Designing a minibinder for a universal stress protein

How can a small protein complement exposed backbone, oily side chains and charged groups all at once? This site on a universal stress protein from Myxococcales presents that mixture across strands, helices and loops.

Target sequence: MFRAKTVLVAVDFSETSEKAIETAIEVAAKFDGRVVLLHAYEIPALGFPDGVLVASSDVVSRIGTAAQTALADLTDKYRGRVPLETLLRMGPAYETVNAVAEELGADLIVIGTHGRKGLARALLGSVAENIIRTATRPVIVLHGPRD

Starting binder, 91 residues: MKVLLPVEITFEEPGDYVIIALPSGVSVEIIADDDADDGVRVYNLDTGEPIPVAEREGNVARYELPGGYTVYIIILDKEKRSYLIVAEEDD

In silico complex, binder last:
Amino acid sequence: MFRAKTVLVAVDFSETSEKAIETAIEVAAKFDGRVVLLHAYEIPALGFPDGVLVASSDVVSRIGTAAQTALADLTDKYRGRVPLETLLRMGPAYETVNAVAEELGADLIVIGTHGRKGLARALLGSVAENIIRTATRPVIVLHGPRD
Amino acid sequence: MKVLLPVEITFEEPGDYVIIALPSGVSVEIIADDDADDGVRVYNLDTGEPIPVAEREGNVARYELPGGYTVYIIILDKEKRSYLIVAEEDD
């Protein structure tokens, strides 16, 4: 029996991610499930000849606040269709997606890709490809339009 | 039989695709192609080889995959490129 109590969506705030959210909501709605929107981000660092510039605690806090605001805006757009939750994590995207899927016991992972059309082996980009290769749960990857 | 993945997909243009990655590492790529018999071409993502239709009945095409998986592609509206995709696992 298929169960979709928790559908995890990895979002990067693109139109491709919104297509993934719509698909996840449709699945979750059919099975009285919830959708969890996950955004994973990294803090930039700059290298110089005499060292590495790392973002200050104030800059890190502002990046996190901006990401949280973007998730909230996205949540407001899809409010009221299914139970919808958000998670924000600092870390590499594919490791974070897999770790959260395990933590939540996600029944399905949905992601979007900006990948171009190709031969039978679509060009997905490294994040989507790594998620597919390492996931222990079903994954749907949706090709979306370019901006 | 255990149903894994009932999902409705609409492709916006030819060449758009969806990938269904199943547990145990089997991945299927479904590509919109207006000239194909069912409006889609289906490949094993890992090998790049086409997956033949095992059985076609009406608007339903069945594909058999390694690892005891079956994928059904159901044409909802070929002109709108709308499909229902169902994956099943043998018990």

The structures are computed rather than measured, so every effect on binding is a prediction too. Each trial alters the binder that is the running best, and substitutions carry forward only where stated.

Problem: In trial 1, what does V to A at position 18, in the binder's second strand, do?

Solution: Predicted affinity is about the same. Valine rests against target L142, while alanine only grazes V141 and L142. New contacts elsewhere, including binder I9 against target L142, may compensate.

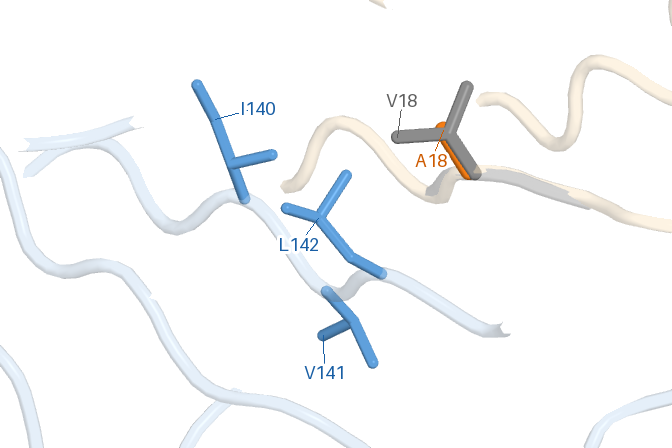
V to A at position 18, with the old side chain gray, the new one orange, and target I140, V141 and L142 blue. Only one of the repeated predictions is pictured each time, with dashes for its possible hydrogen bonds; some don't hold up in repeat predictions, and the text doesn't count them.

Problem: How does trial 2, A to S at position 21 in the same strand, fare?

Solution: It is expected to hurt. Both residues touch target I132 and V139 and share a backbone hydrogen bond with V139. The added hydroxyl probably sits poorly among these nonpolar neighbors.

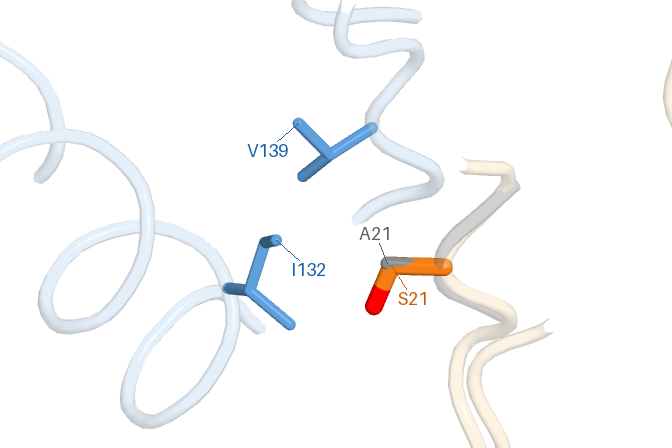
A to S at position 21, with target I132 and V139.

Problem: What follows in trial 3 from D to M at position 16, also in the second strand?

Solution: Predicted affinity is lower. Aspartate's hydrogen bond to target H143 gives way to contact with G144 and P145. The lost bond need not be the cause, since the longer methionine may simply fit awkwardly.

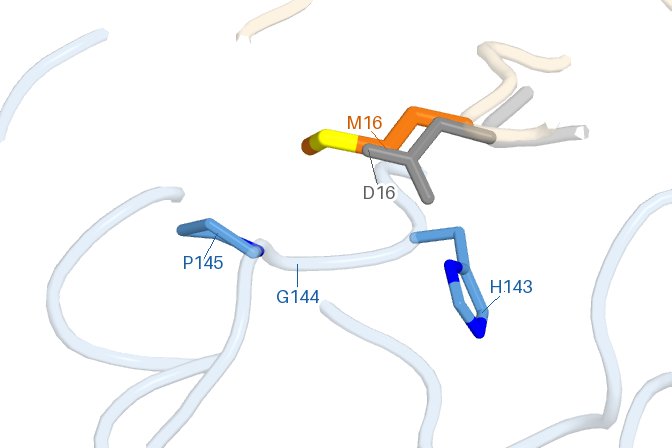
D to M at position 16, with target H143, G144 and P145.

Problem: Trial 4 makes I to K at position 19, midway along that strand. What happens?

Solution: It is expected to hurt badly. Isoleucine lies against target L124 and V141 and pairs with the V141 backbone, but with lysine the binder cannot be placed reliably. Burying a charge in an oily patch is the likely difficulty.

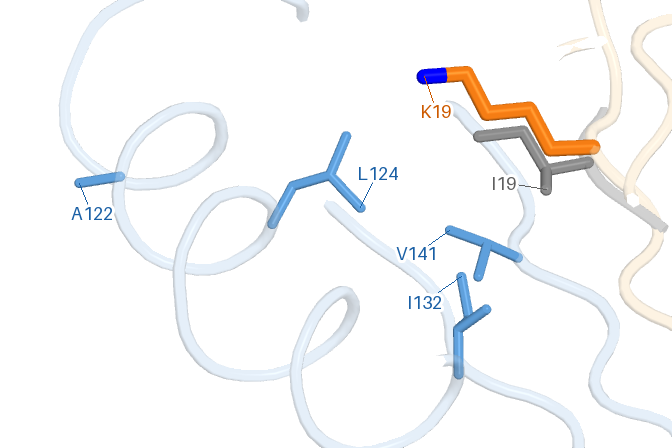
I to K at position 19, with target A122, L124, I132 and V141.

Problem: What about trial 5, P to D at position 6 in the first strand?

Solution: Predicted affinity is higher, and this becomes the running best. Aspartate keeps proline's contacts with target F2 and F31 and adds a salt bridge to K30, a pairing of opposite charges that plausibly explains the gain.

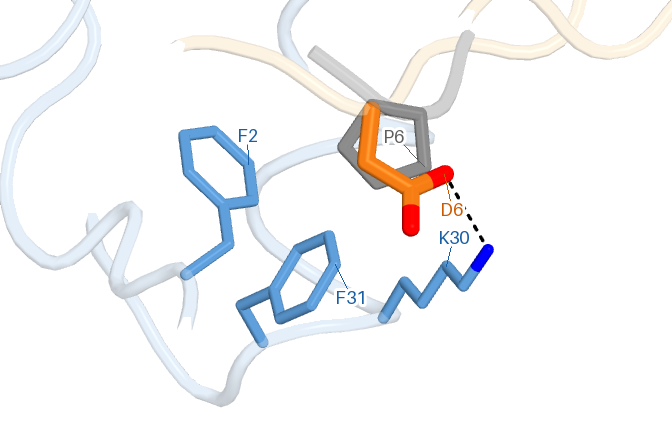
P to D at position 6, with target F2, K30 and F31.

Problem: Trial 6 combines P to D at position 14, in a loop, with I to L at position 19. What is the effect?

Solution: The pair is expected to hurt. Position 14 still only brushes target K117, and leucine keeps isoleucine's contacts, although binder I20 loses touch with target I140. Leucine's different branching might shift the strand, but neither substitution is tested alone.

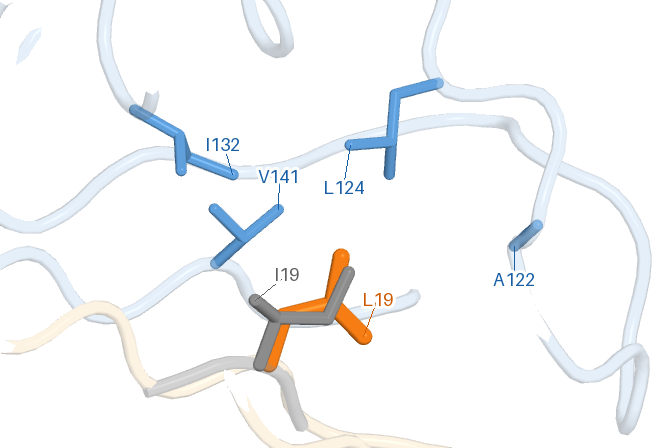
I to L at position 19, with target A122, L124, I132 and V141.

Problem: In trial 7, what comes of L to S at position 5 in the first strand?

Solution: Predicted affinity is far lower, and no dependable bound arrangement emerges. In the running best, leucine makes only light contact with target F2, P138 and I140. It may shield this nonpolar patch or support the binder's fold in ways a small polar residue cannot.

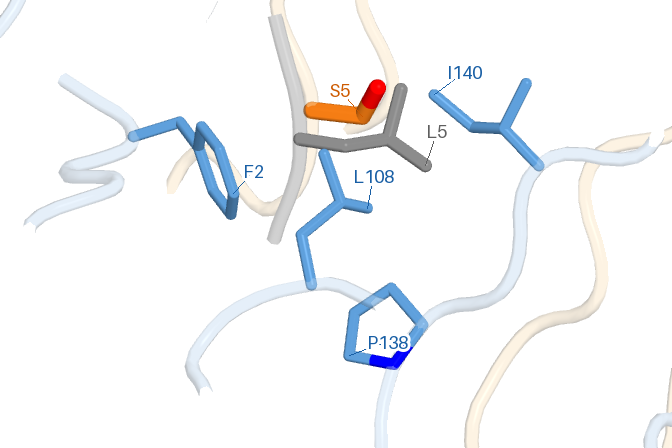
L to S at position 5, with target F2, L108, P138 and I140.

Problem: How does trial 8, I to G at position 9 farther along that strand, turn out?

Solution: It is expected to hurt severely. Isoleucine skims target T23 and L142, whereas glycine has no lasting contact. Binder E29 and Y43 also lose their hold on target A122 and A120, respectively, suggesting that flexible glycine unsettles the wider sheet.

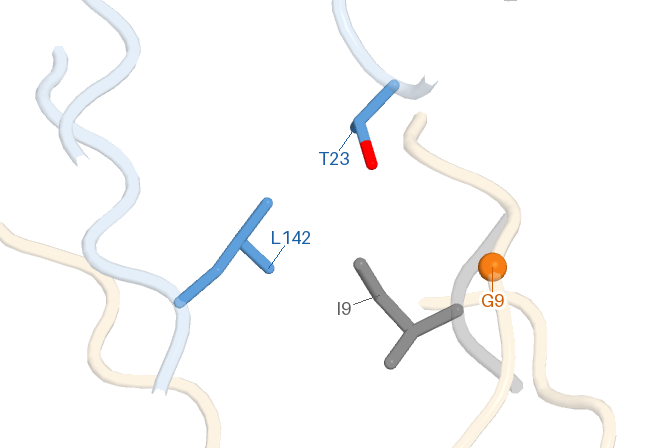
I to G at position 9, with target T23 and L142.

Problem: What does V to K at position 18 do in trial 9?

Solution: It lowers predicted affinity. Lysine, like valine, meets target L142, but binder D6 loses target K30 and F31, and binder D16 loses its bond to target H143. Salt bridges form elsewhere, yet accommodating a long, charged side chain seems to cost more than they return.

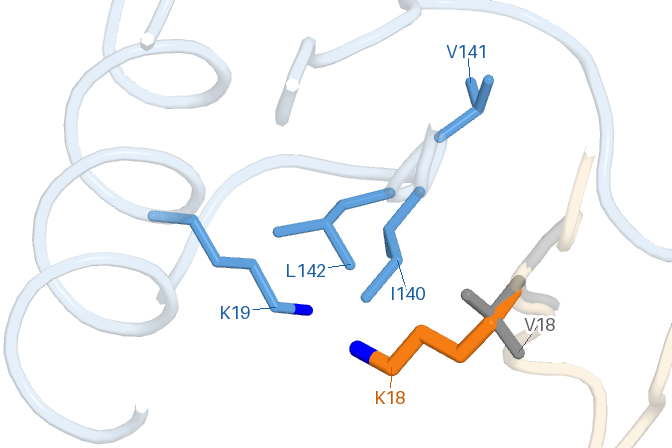
V to K at position 18, with target K19, I140, V141 and L142.

Problem: Trial 10 makes L to Y at position 45, in a loop. How does the design respond?

Solution: The substitution is expected to help and is carried forward. Leucine contacts target R121, while tyrosine also reaches A122, L124, E129 and I132, hydrogen bonding to E129 and the A122 backbone. A broad ring with a polar tip appears well suited to this mixed surface.

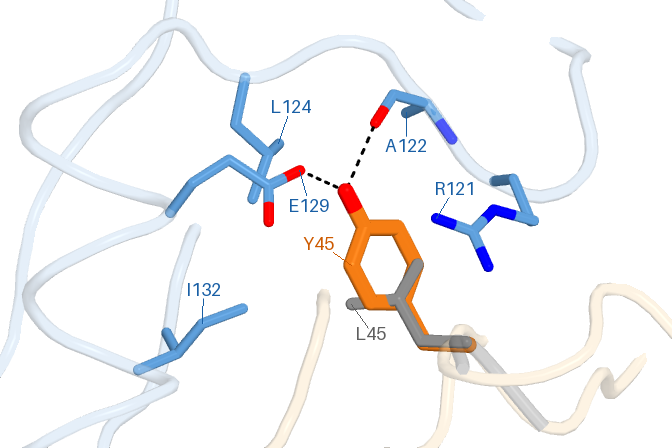
L to Y at position 45, with target R121, A122, L124, E129 and I132.

Problem: What results in trial 11 from two loop substitutions, E to D at position 12 and S to P at position 27?

Solution: Predicted affinity is higher, so both join the running best. Glutamate has only glancing contact with target K19 and P145, but the shorter aspartate forms a salt bridge with K19. Proline, like serine, scarcely meets the target, though it may stiffen its loop. Binder L22 also gains contact with target P138, and binder D46 a salt bridge with target R133. Neither substitution can be credited alone.

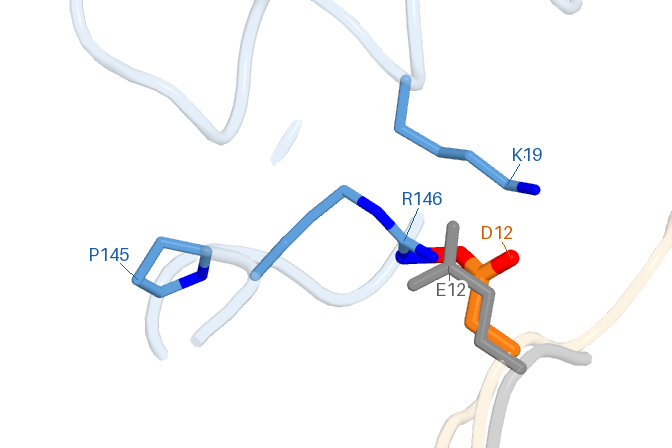
E to D at position 12, with target K19, P145 and R146.

Problem: In trial 12, what is the effect of I to V at position 30 in the third strand?

Solution: Little change in binding is expected. Neither residue steadily contacts the target, and both are branched, nonpolar side chains that suit a strand.

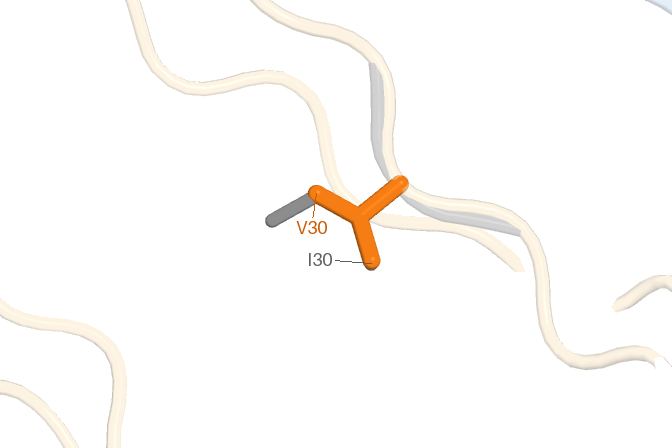
I to V at position 30, with no target residue near enough to draw.

Problem: Trial 13 pairs L to R at position 4, in the first strand, with V to P at position 18. What happens?

Solution: Together they are expected to hurt. Position 4 stays marginal to target F2 and P138, while position 18 trades firm contact with target L142 for faint contacts along that strand. Binder E13 and G15 lose their links to target K117 and G118. Proline may distort the binder's strand, though arginine could contribute too.

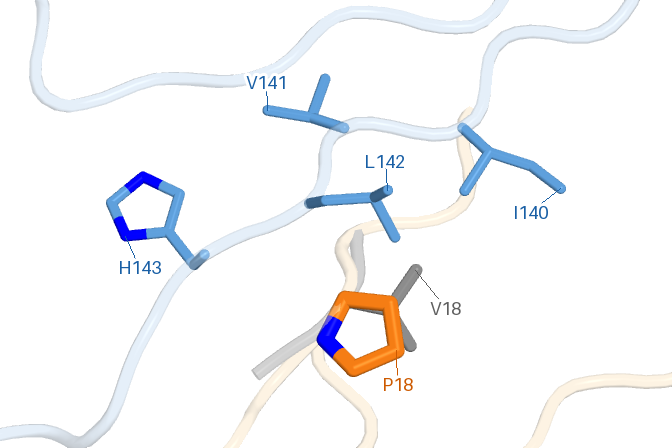
V to P at position 18, with target I140, V141, L142 and H143.

Problem: How does P to A at position 14 fare in trial 14?

Solution: Predicted affinity holds roughly steady. Either residue only grazes target K117, and losing the hydrogen bond from binder R41 to the target G118 backbone carries no evident cost.

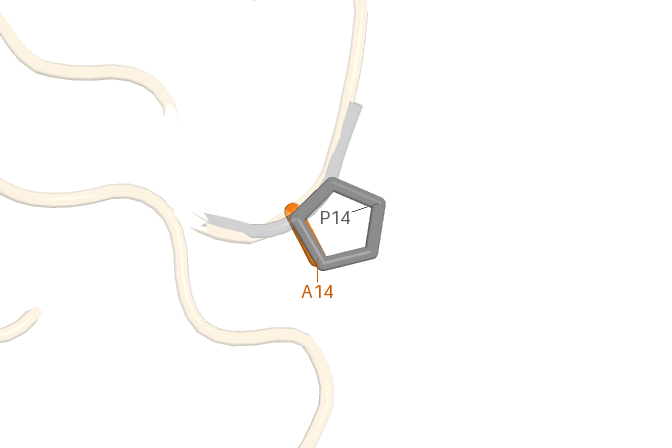
P to A at position 14, with no target residue near enough to draw.

Problem: Trial 15 repeats V to A at position 18 on the present running best. What is the result?

Solution: Again, binding is expected to be similar. Contact with target L142 loosens and binder I9 moves against it, as in trial 1. This position apparently accepts a smaller side chain more readily than a long, charged one.

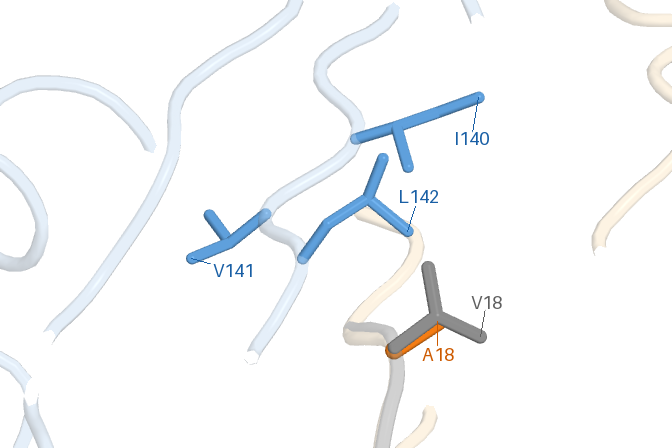
V to A at position 18, with target I140, V141 and L142.

Problem: What do D to A at position 16 and Y to S at position 17 do in trial 16?

Solution: They leave predicted affinity about level. Alanine gives up the hydrogen bond to target H143. Serine loses tyrosine's packing with target T113, K117, A122, L124 and H143, but retains the backbone bond to H143. That pairing, with new contacts elsewhere, may be enough. The result also suggests that methionine's penalty in trial 3 involves more than a lost bond.

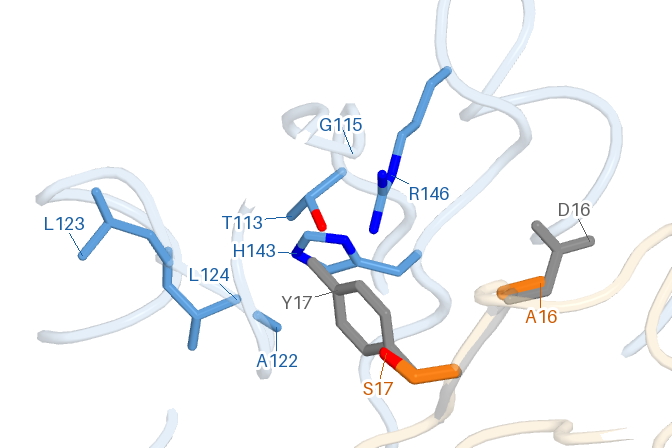
Y to S at position 17 and D to A at position 16, with target residues including T113, A122, L124 and H143.

Problem: Trial 17 joins E to Q at position 13, in a loop, with I to E at position 31, in the third strand. What follows?

Solution: No clear shift in affinity is predicted. Glutamine drops the salt bridge to target K117, and the new glutamate takes it up in place of isoleucine's contacts with target G118 and L119. The effects may roughly cancel.

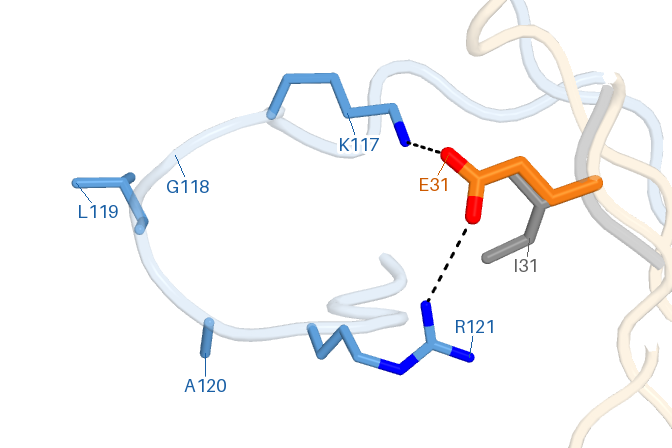
I to E at position 31, with target K117, G118, L119, A120 and R121.

Problem: In trial 18, what comes of E to Q at position 8 in the first strand?

Solution: It is expected to make little difference. Both residues merely brush target T23 and E26, so any repulsion between the original glutamate and target E26 is probably minor.

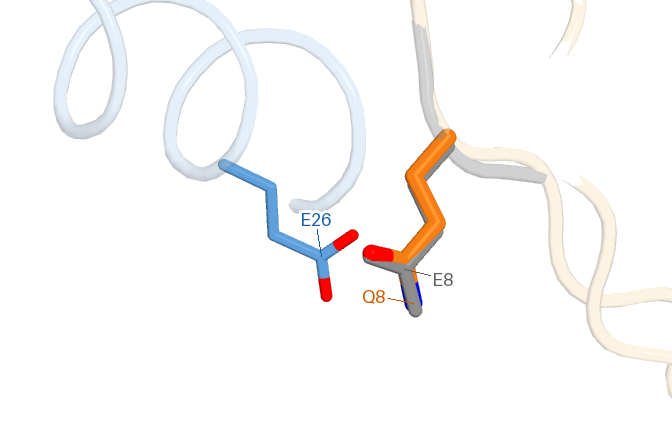
E to Q at position 8, with target E26.

Problem: How does trial 19, I to A at position 19, turn out?

Solution: Predicted affinity is lower. Alanine preserves the contact with target L124 and the backbone bond to V141, so the direct contacts do not explain the drop. Together with the lysine and leucine trials, this suggests that isoleucine's nonpolar bulk, and perhaps its shape, matter.

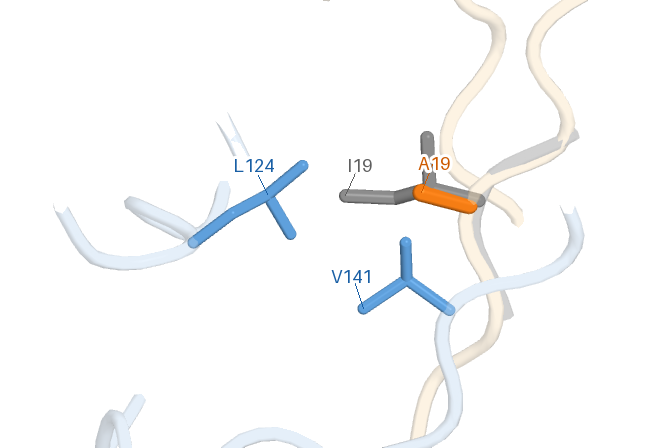
I to A at position 19, with target L124 and V141.

The best design overall comes from trial 11, with a confidently modeled interface and far higher predicted affinity than the start. It carries P to D at position 6, E to D at position 12, S to P at position 27 and L to Y at position 45.

Final sequence: MKVLLDVEITFDEPGDYVIIALPSGVPVEIIADDDADDGVRVYNYDTGEPIPVAEREGNVARYELPGGYTVYIIILDKEKRSYLIVAEEDD

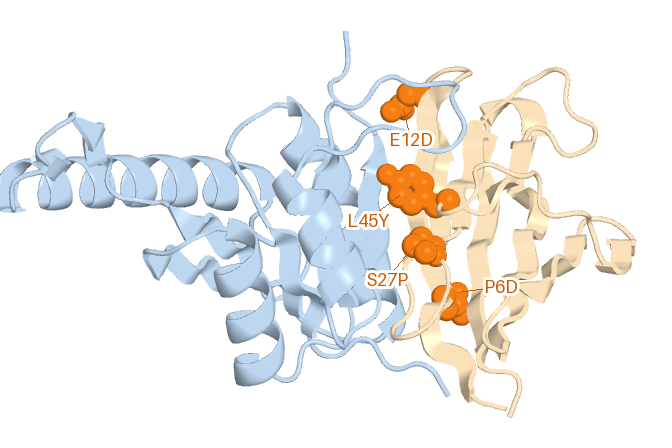
The whole final complex, with the target pale blue, the binder pale orange and side chains that differ from the start as orange spheres.

The predictions favor a binder whose backbone at positions 17, 19 and 21 pairs with target H143, V141 and V139, supported by isoleucine at 19, alanine at 21 and bulky nonpolar residues at 5 and 9. Around that core, they favor tyrosine at 45 reaching target E129, aspartate at 6 beside target K30, and aspartate at 12 near target K19 in combination with proline at 27. They disfavor charging or shrinking binder position 19, serine at 5 or 21, glycine at 9, methionine at 16, and lysine or probably proline at 18.